Scientist: The starting design is an 89-residue minibinder against a deoxynucleotide monophosphate kinase from Hyphomicrobiales. How does it sit?

Target: MMLAADQSAVIGFCGLAGSGKTTLAEYLVEHHGFVRVPFAGPLKAMAAAFGLTPAEMSGSLKEEPCEALCGKTPRQFMQLLGTEFGRQMLGPDLWVNAWRRAVARHLEEALVDDRPLRIVCDDVRFANEAAPIRALGGRVVMLLRRGAGSKSGFSHPSEALDFLPDKCVGNDREIQMALEEALA

Starting design: MESRLKDNLIQALKLYFGDDDDDEFEEIIKAFEEMNDEESAEKFYERAEKLMRKYENDDDDSEVKKAILRLVFLYVKEKLKDLKEEEKE

Here is the predicted structure of the unmutated complex.
Amino acid sequence: MMLAADQSAVIGFCGLAGSGKTTLAEYLVEHHGFVRVPFAGPLKAMAAAFGLTPAEMSGSLKEEPCEALCGKTPRQFMQLLGTEFGRQMLGPDLWVNAWRRAVARHLEEALVDDRPLRIVCDDVRFANEAAPIRALGGRVVMLLRRGAGSKSGFSHPSEALDFLPDKCVGNDREIQMALEEALA
Amino acid sequence: MESRLKDNLIQALKLYFGDDDDDEFEEIIKAFEEMNDEESAEKFYERAEKLMRKYENDDDDSEVKKAILRLVFLYVKEKLKDLKEEEKE
Repeated sequence: MMLAADQSAVIGFCGLAGSGKTTLAEYLVEHHGFVRVPFAGPLKAMAAAFGLTPAEMSGSLKEEPCEALCGKTPRQFMQLLGTEFGRQMLGPDLWVNAWRRAVARHLEEALVDDRPLRIVCDDVRFANEAAPIRALGGRVVMLLRRGAGSKSGFSHPSEALDFLPDKCVGNDREIQMALEEALA
Repeated sequence: MESRLKDNLIQALKLYFGDDDDDEFEEIIKAFEEMNDEESAEKFYERAEKLMRKYENDDDDSEVKKAILRLVFLYVKEKLKDLKEEEKE
């Protein structure tokens, strides 16, 4: 058993697109009582309040020009809202602060229900996102998988993470093996 | 504490680069294991850059291999910073 029945846990995933971060997070939610609390959650809620659909925010329409966005794509909208407006104009901790509030709400719910708090965050990208996870006693795990990364040859900038993960875990075998190693 | 991540990175290098059975892999792993000062770190950087260029056009696993090497570069950079801070004391 990966976790004791009363054990709380906080885990973050980082790594290339296609490394399995969301798949592992969803497995933890479905089978191990985790709540998924991504740093991008508040941003996507704002985009949804504007009227963007799940297909536009996370699916097949994300890269398509959108008339409602004055010809920009949903990806462009969310990048401008998250980085230029949020992190650059308001402050680098804006989305981290929103994340902390979401975690505090989940903690209160867990206390009322007398159950352990189990948080997974599958979109860790920055040192100031890793820090609050570690402050809660959690860890940040980088997932590795053959074939992950850009499929079209579009290169990610050469700069790596601006923080070291606590662990690297290969995700080329059974999902449970990767989770067991990540939680060990 | 440091050995856990370092060992983990060595394991990742072996798992994702070991298929090639290349003397450069063995040299890089040895250089990473033996690194303990600025001079040995510079030799490591030279070998790691050569390996990075070799895999630049490897379509199958090039991105994950580059990600591992970037993480190793970051690890070395952070350790050199720690060593310099200790020398001031």

Colleague: Every structure and outcome here is a model's prediction, with nothing measured experimentally. On binder helix 1, Asn8 hydrogen-bonds to the backbone of target Cys168, and Tyr16 to target Asp172 and the Leu144 backbone. Helix 4 lies across the target's nonpolar Leu16, Leu144, Phe163, Leu164 and Pro165. Each step alters the template, meaning the best binder so far.

Scientist: What do N8V, Y16N and D60T do? They replace both those hydrogen-bonding residues and a loop aspartate grazing target Gly147.

Colleague: The variant is far less likely to bind, by the model, and has no reliable placement. Valine lacks a polar side chain and asparagine lacks tyrosine's reach, so either loss could matter.

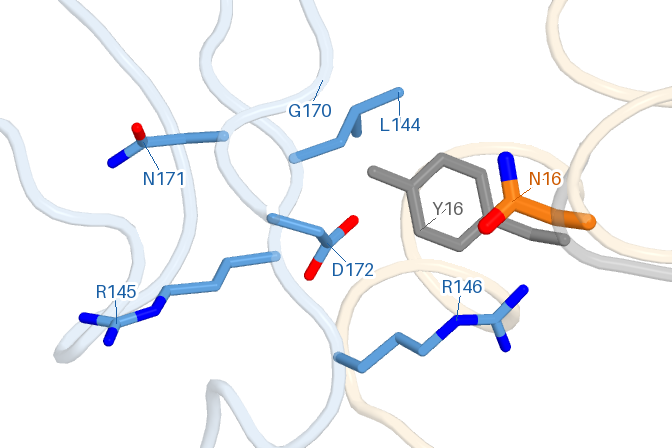
Y16N overlaid on the earlier pose near target Leu144, Arg146 and Asp172, with the old side chain gray, the new orange and target residues blue. The close-ups each come from a single predicted structure, whose polar contacts are dashed; the text follows the consensus of the predictions, so the two can differ.

Scientist: And N8Y, D61W and L74W? Besides Asn8, these replace loop Asp61, salt-bridged to target Arg146, and Leu74, against target Phe163 and Leu164.

Colleague: This underperforms badly in silico. No clear pose emerges, perhaps because three large rings crowd the interface.

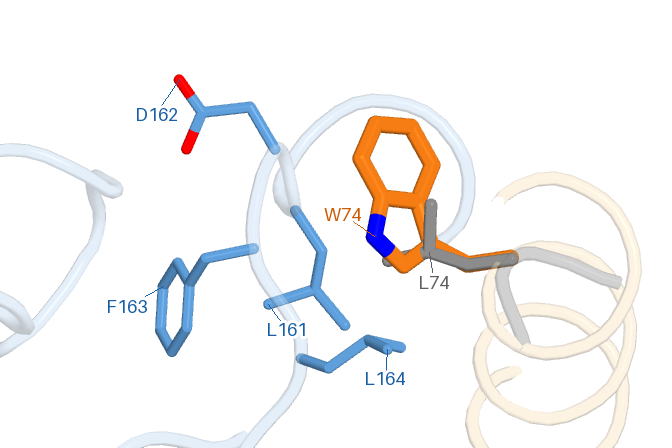
L74W beside target Phe163 and Leu164.

Scientist: What about D61W with L5W and A67W? Binder Leu5 touches target Leu164, and Ala67 touches target Leu16.

Colleague: A much weaker binder is expected. Its position is uncertain, so excess bulk is again only a guess.

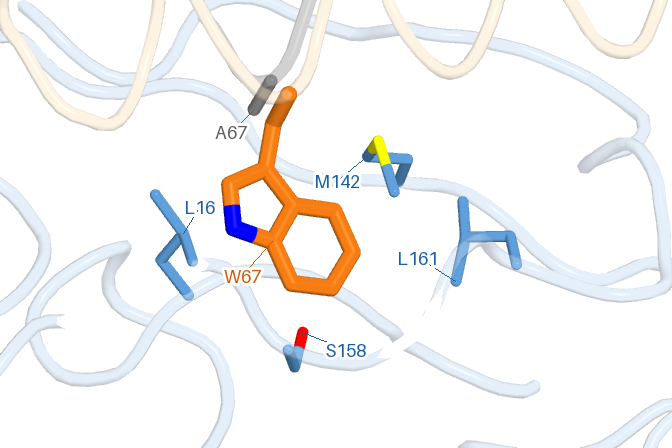
A67W near target Leu16 and Met142.

Scientist: Next come V64L and E78L, on helix 4. Val64 meets target Leu144 and Arg145, while Glu78 meets target Leu164.

Colleague: The pair outperforms the start in silico and becomes the template. Leu64 spans target Leu16 and Leu144, and Leu78 rests on target Leu164. Both plausibly suit these greasy surfaces, though their effects cannot be separated.

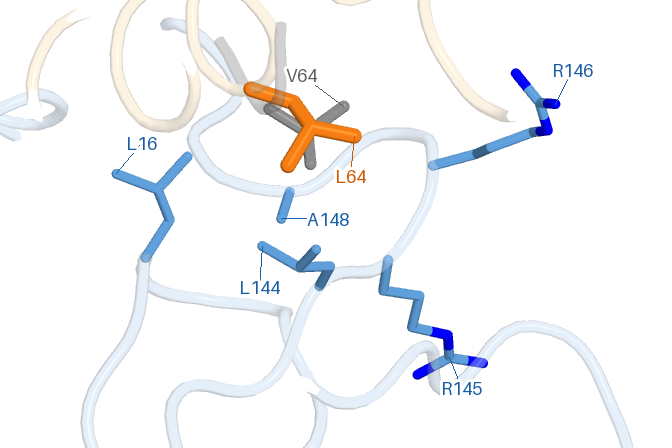
V64L among target Leu16, Leu144 and Arg145.

Scientist: How about R4W, N8M and E63F? Arg4 has no lasting partner, Asn8 holds target Cys168, and Glu63 touches target Gly149 and hydrogen-bonds to Ser158.

Colleague: By the model, binding is far less likely. No dependable pose results, possibly because side-chain hydrogen bonds are lost.

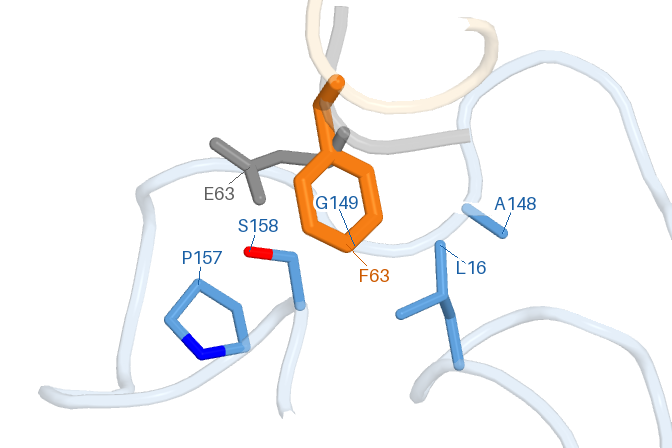
E63F overlaid on the earlier pose near target Gly149 and Ser158.

Scientist: Suppose L5W comes with E63G. Leu5 now lies against target Leu164 and Lys167, with Glu63 still by target Gly149.

Colleague: That underperforms heavily in silico. Trp5 contacts target Leu164, Pro165 and Asp166, Gly63 only grazes target Leu16, and Asp61 stops packing against target Arg146. The ring may shift the binder, or glycine may loosen helix 4.

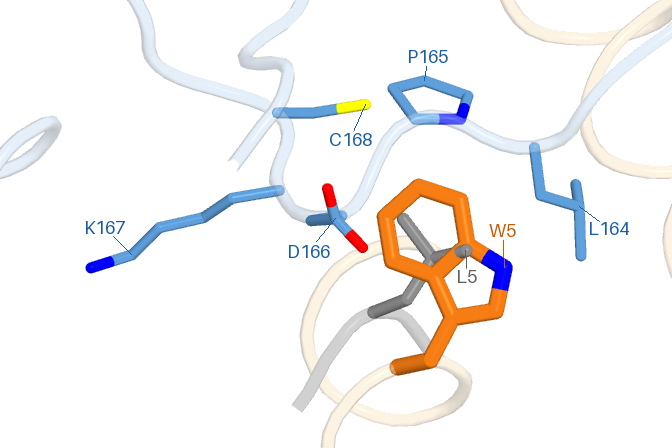
L5W beside target Leu164, Pro165 and Asp166.

Scientist: What of L5V and L64P, changing that same leucine and the one spanning target Leu16 and Leu144?

Colleague: The design is expected to be a far weaker binder, and finds no convincing placement. Proline lacks a backbone amide hydrogen and may distort helix 4 here.

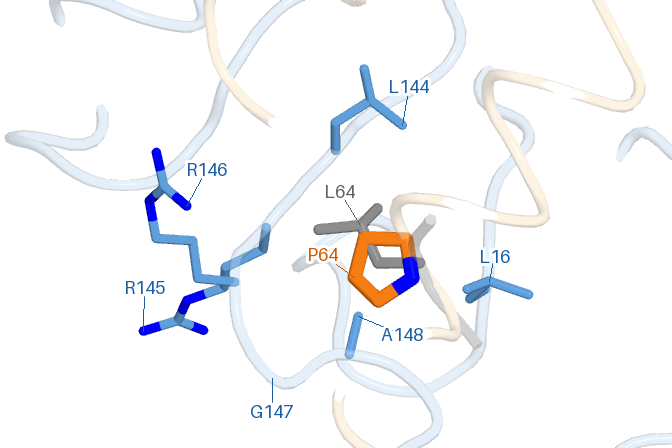
L64P near target Leu16 and Leu144.

Scientist: And K66N with A67G? On helix 4, Lys66 makes no consistent contact, while Ala67 meets target Leu16.

Colleague: It underperforms in silico. Neither new residue holds the target steadily. Losing alanine's methyl group probably costs packing and helix stability.

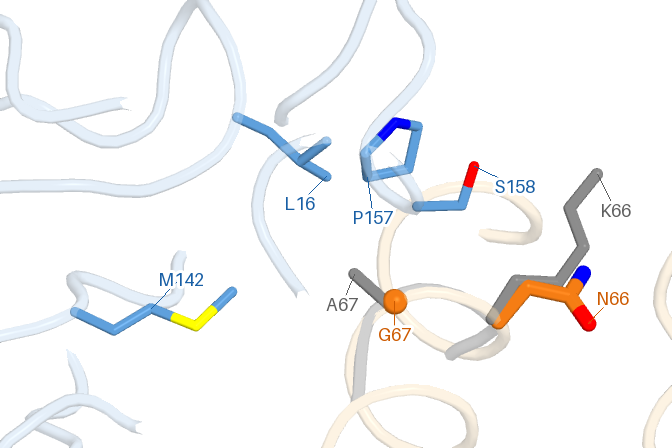
A67G and K66N near target Leu16, Met142 and Pro157.

Scientist: The next step pairs N8F, at the contact with target Cys168, and L74V, at target Phe163 and Leu164.

Colleague: It is much less likely to bind, by the model, with its pose unresolved. Phenylalanine cannot supply asparagine's hydrogen bond, and valine may be too short.

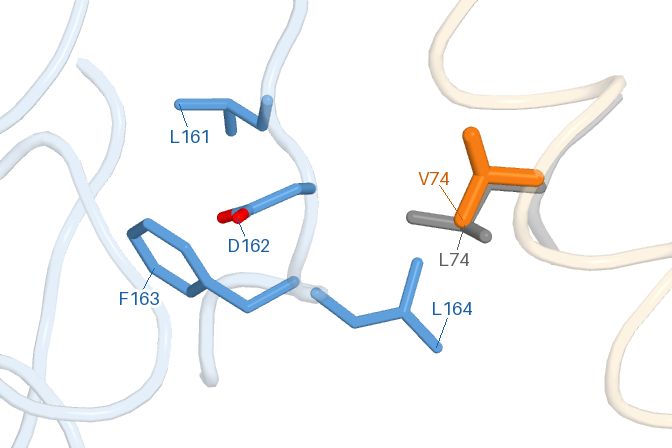
L74V beside target Phe163 and Leu164.

Scientist: What follows from L5Y, N8D and K66V? Leu5 and Asn8 cover target Leu164, Lys167 and Cys168, while Lys66 is unengaged.

Colleague: Much weaker binding is expected. Tyr5 hydrogen-bonds to the backbone of target Pro165 and Val66 reaches target Pro157, but Asp8 loses its hold. Aspartate's inability to donate a side-chain hydrogen bond may outweigh those additions.

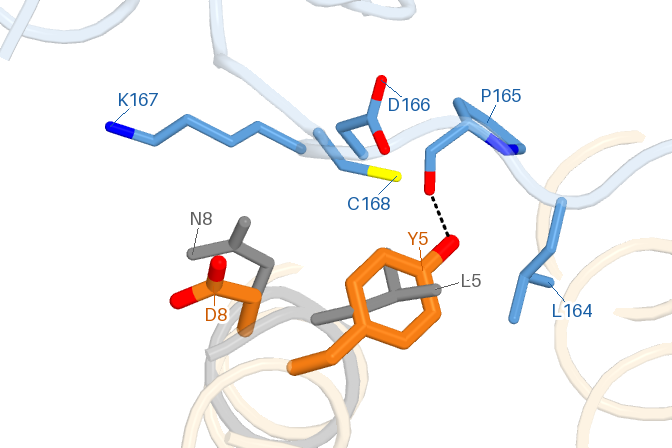
L5Y and N8D along target Leu164 through Cys168.

Scientist: How do L15D and G18D fare? Leu15, on helix 1, hydrogen-bonds through its backbone to target Arg146, and loop Gly18 has no regular partner.

Colleague: Binding is more likely, by the model, so both join the template. Asp15 keeps the backbone bond, Asp18 brushes target Arg146, and Asp61 stops packing there. Negative charge near the arginine may help, but the contacts alone do not explain the gain.

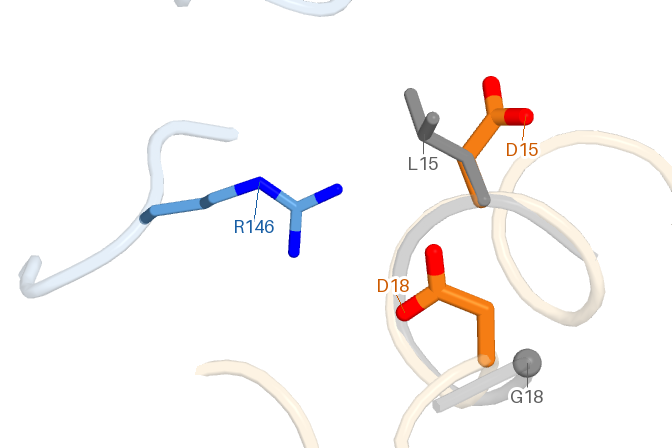
L15D and G18D near target Arg146.

Scientist: Then D15G, L71P and Y75A? Asp15 makes that backbone bond, Leu71 touches target Pro165, and Tyr75 touches target Leu164.

Colleague: They underperform by a wide margin in silico. Gly15 keeps the bond and Pro71 meets target Met142, Leu161 and Pro165, but Ala75 scarcely reaches target Leu164. A mid-helix proline and a lost ring are plausible causes.

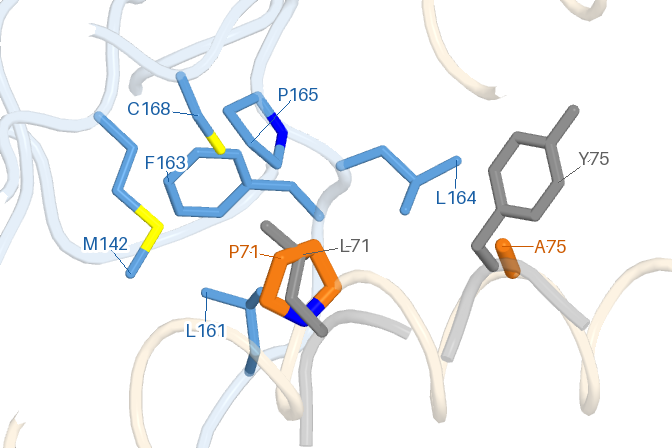
L71P and Y75A near target Met142, Leu164 and Pro165.

Scientist: What about E63P, A67Q and K88A? Glu63 touches target Gly149 near the like-charged Glu159, Ala67 meets target Leu16, and Lys88, in the tail, has no stable contact.

Colleague: This is expected to be a stronger binder and becomes the template. Pro63 stays against target Gly149, Gln67 spans target Leu16 and Met142, and Leu71 also gains that methionine. Reduced repulsion and broader packing may both help, and proline is often tolerated at a helix's start.

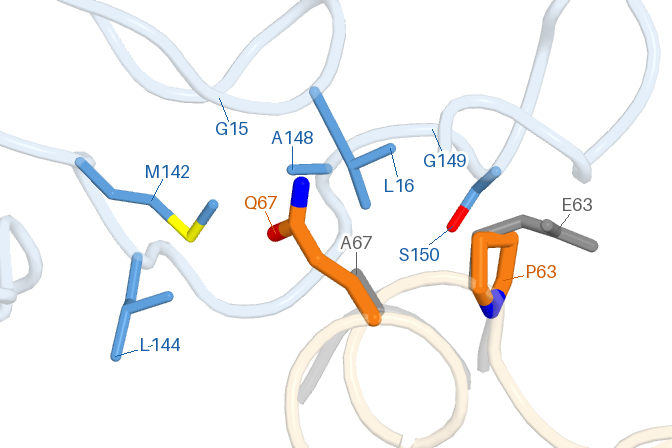
E63P and A67Q near target Leu16, Met142 and Gly149.

Scientist: And L5A, A31D and L64V? Leu5 touches target Leu164, Pro165 and Lys167, and Leu64 touches target Leu16, Leu144 and Arg145. Ala31, on helix 2, is unengaged.

Colleague: The variant is less likely to bind, by the model. Ala5 and Asp31 make no lasting contact, and Val64 retains only target Leu144, suggesting thinner packing is responsible.

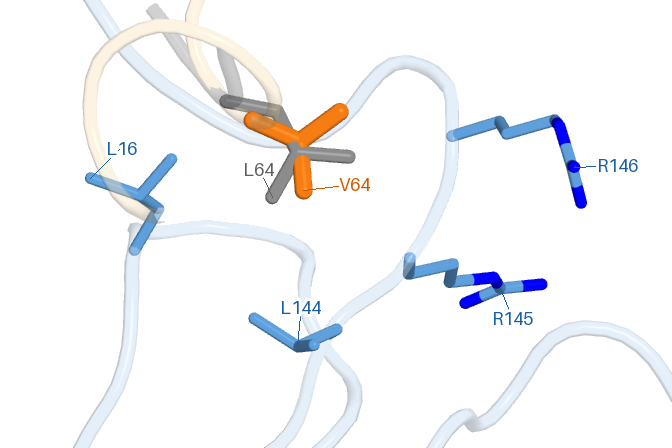
L64V beside target Leu16 and Leu144.

Scientist: What if L64V comes with R70N instead? Arg70, on helix 4, only skims target Pro157, Ser158 and Glu159.

Colleague: That also underperforms in silico. Asn70 remains peripheral, and Val64 again loses target Leu16 and Arg145. The repetition suggests leucine's reach matters, though neither step isolates it.

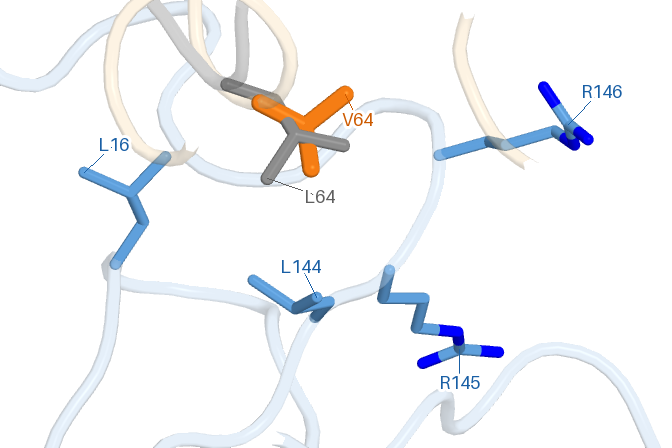
L64V among target Leu16, Leu144 and Arg145.

Scientist: How about L5A with N8S, where the old residues cover target Leu164, Pro165, Lys167 and Cys168?

Colleague: It performs about equally in silico, so the template stays. Ser8 keeps the bond to target Cys168 and touches Lys167, while Ala5 forms a backbone-to-backbone hydrogen bond with target Asp166. These may offset the lost leucine packing.

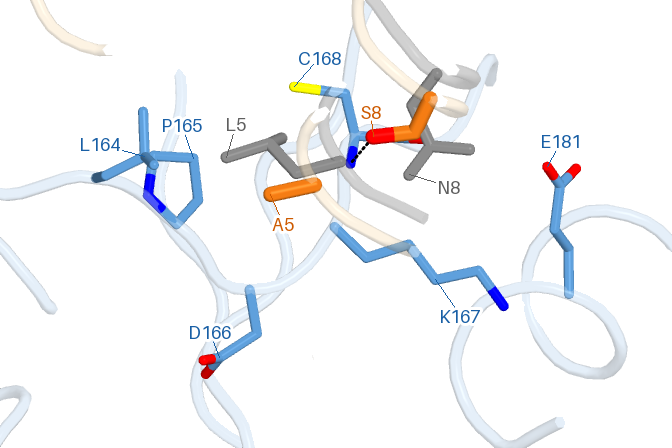
L5A and N8S beside target Asp166, Lys167 and Cys168.

Scientist: Take L5P and N8Y at those same sites, plus Y75W, where tyrosine rests on target Leu164.

Colleague: A weaker binder is expected. Pro5 disengages, Tyr8 hydrogen-bonds to the backbone of target Pro165 instead of Cys168, and Trp75 retains target Leu164. A ring can therefore fit at position 8, but the moved bond or a proline in helix 1 may be costly.

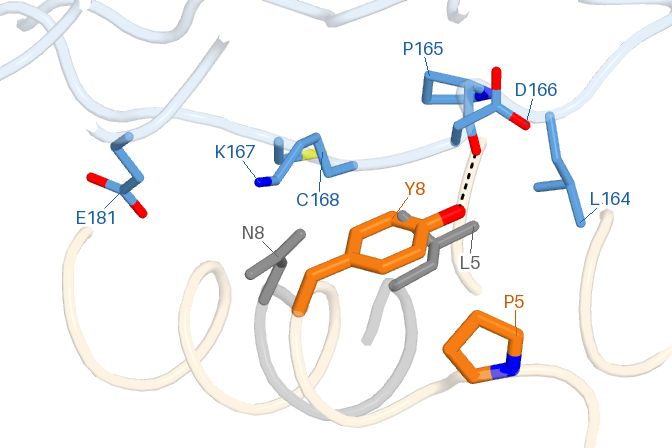
N8Y and L5P along target Leu164 through Cys168.

Scientist: And N8E, L64E and L71R? Asn8 holds target Cys168, Leu64 covers target Leu16, Leu144 and Arg145, and Leu71 covers target Met142, Leu164 and Pro165.

Colleague: By the model, this is far less likely to bind. Glu8 keeps the hydrogen bond and adds a salt bridge to target Lys167, while Glu64 and Arg71 bond to the backbones of target Gly147 and Phe163, respectively. Burying charges on nonpolar surfaces probably costs more than those bonds return.

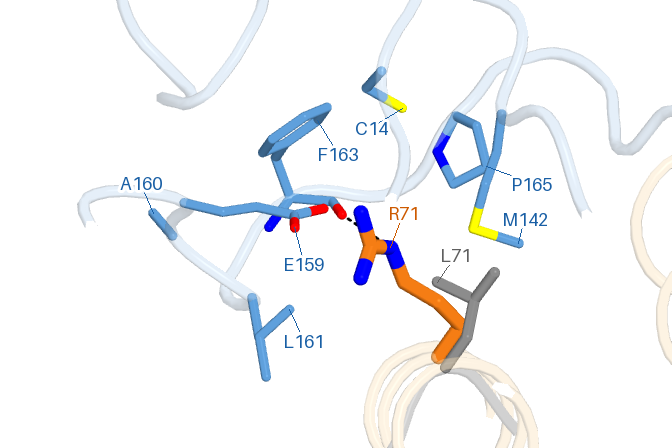
L71R near target Met142, Phe163 and Pro165.

Scientist: Which design comes out best overall?

Colleague: The one carrying L15D, G18D, E63P, V64L, A67Q, E78L and K88A. It far outperforms the start in silico, with a confidently predicted interface.

Final design: MESRLKDNLIQALKDYFDDDDDDEFEEIIKAFEEMNDEESAEKFYERAEKLMRKYENDDDDSPLKKQILRLVFLYVKLKLKDLKEEEAE

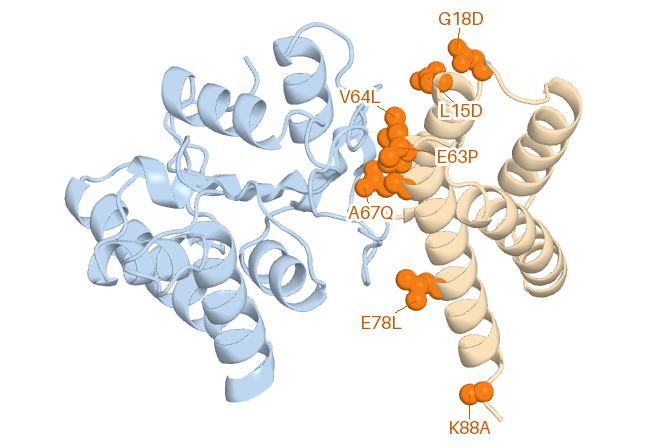
The final complex, with the target pale blue, the binder pale orange and side chains that differ from the start as orange spheres.

Scientist: So what does this target want from a binder?

Colleague: The predictions favor a largely nonpolar helix 4, with leucines at 64, 71, 74 and 78, plus Tyr75, covering target Leu16, Met142, Leu144 and Phe163 through Pro165. Pro63 and Gln67 suit that face's edge. On helix 1, they favor a small hydrogen-bond donor at 8 for target Cys168, and keeping Tyr16 against target Leu144 and Asp172. Aspartates at 15 and 18 appear to suit target Arg146. Leu5 adds packing, though alanine serves alongside Ser8.

Because substitutions come in groups, these individual preferences are inferences. The predictions argue against several bulky additions at once, charge or proline at 64 and 71, shortening Leu64, and glycine in helix 4.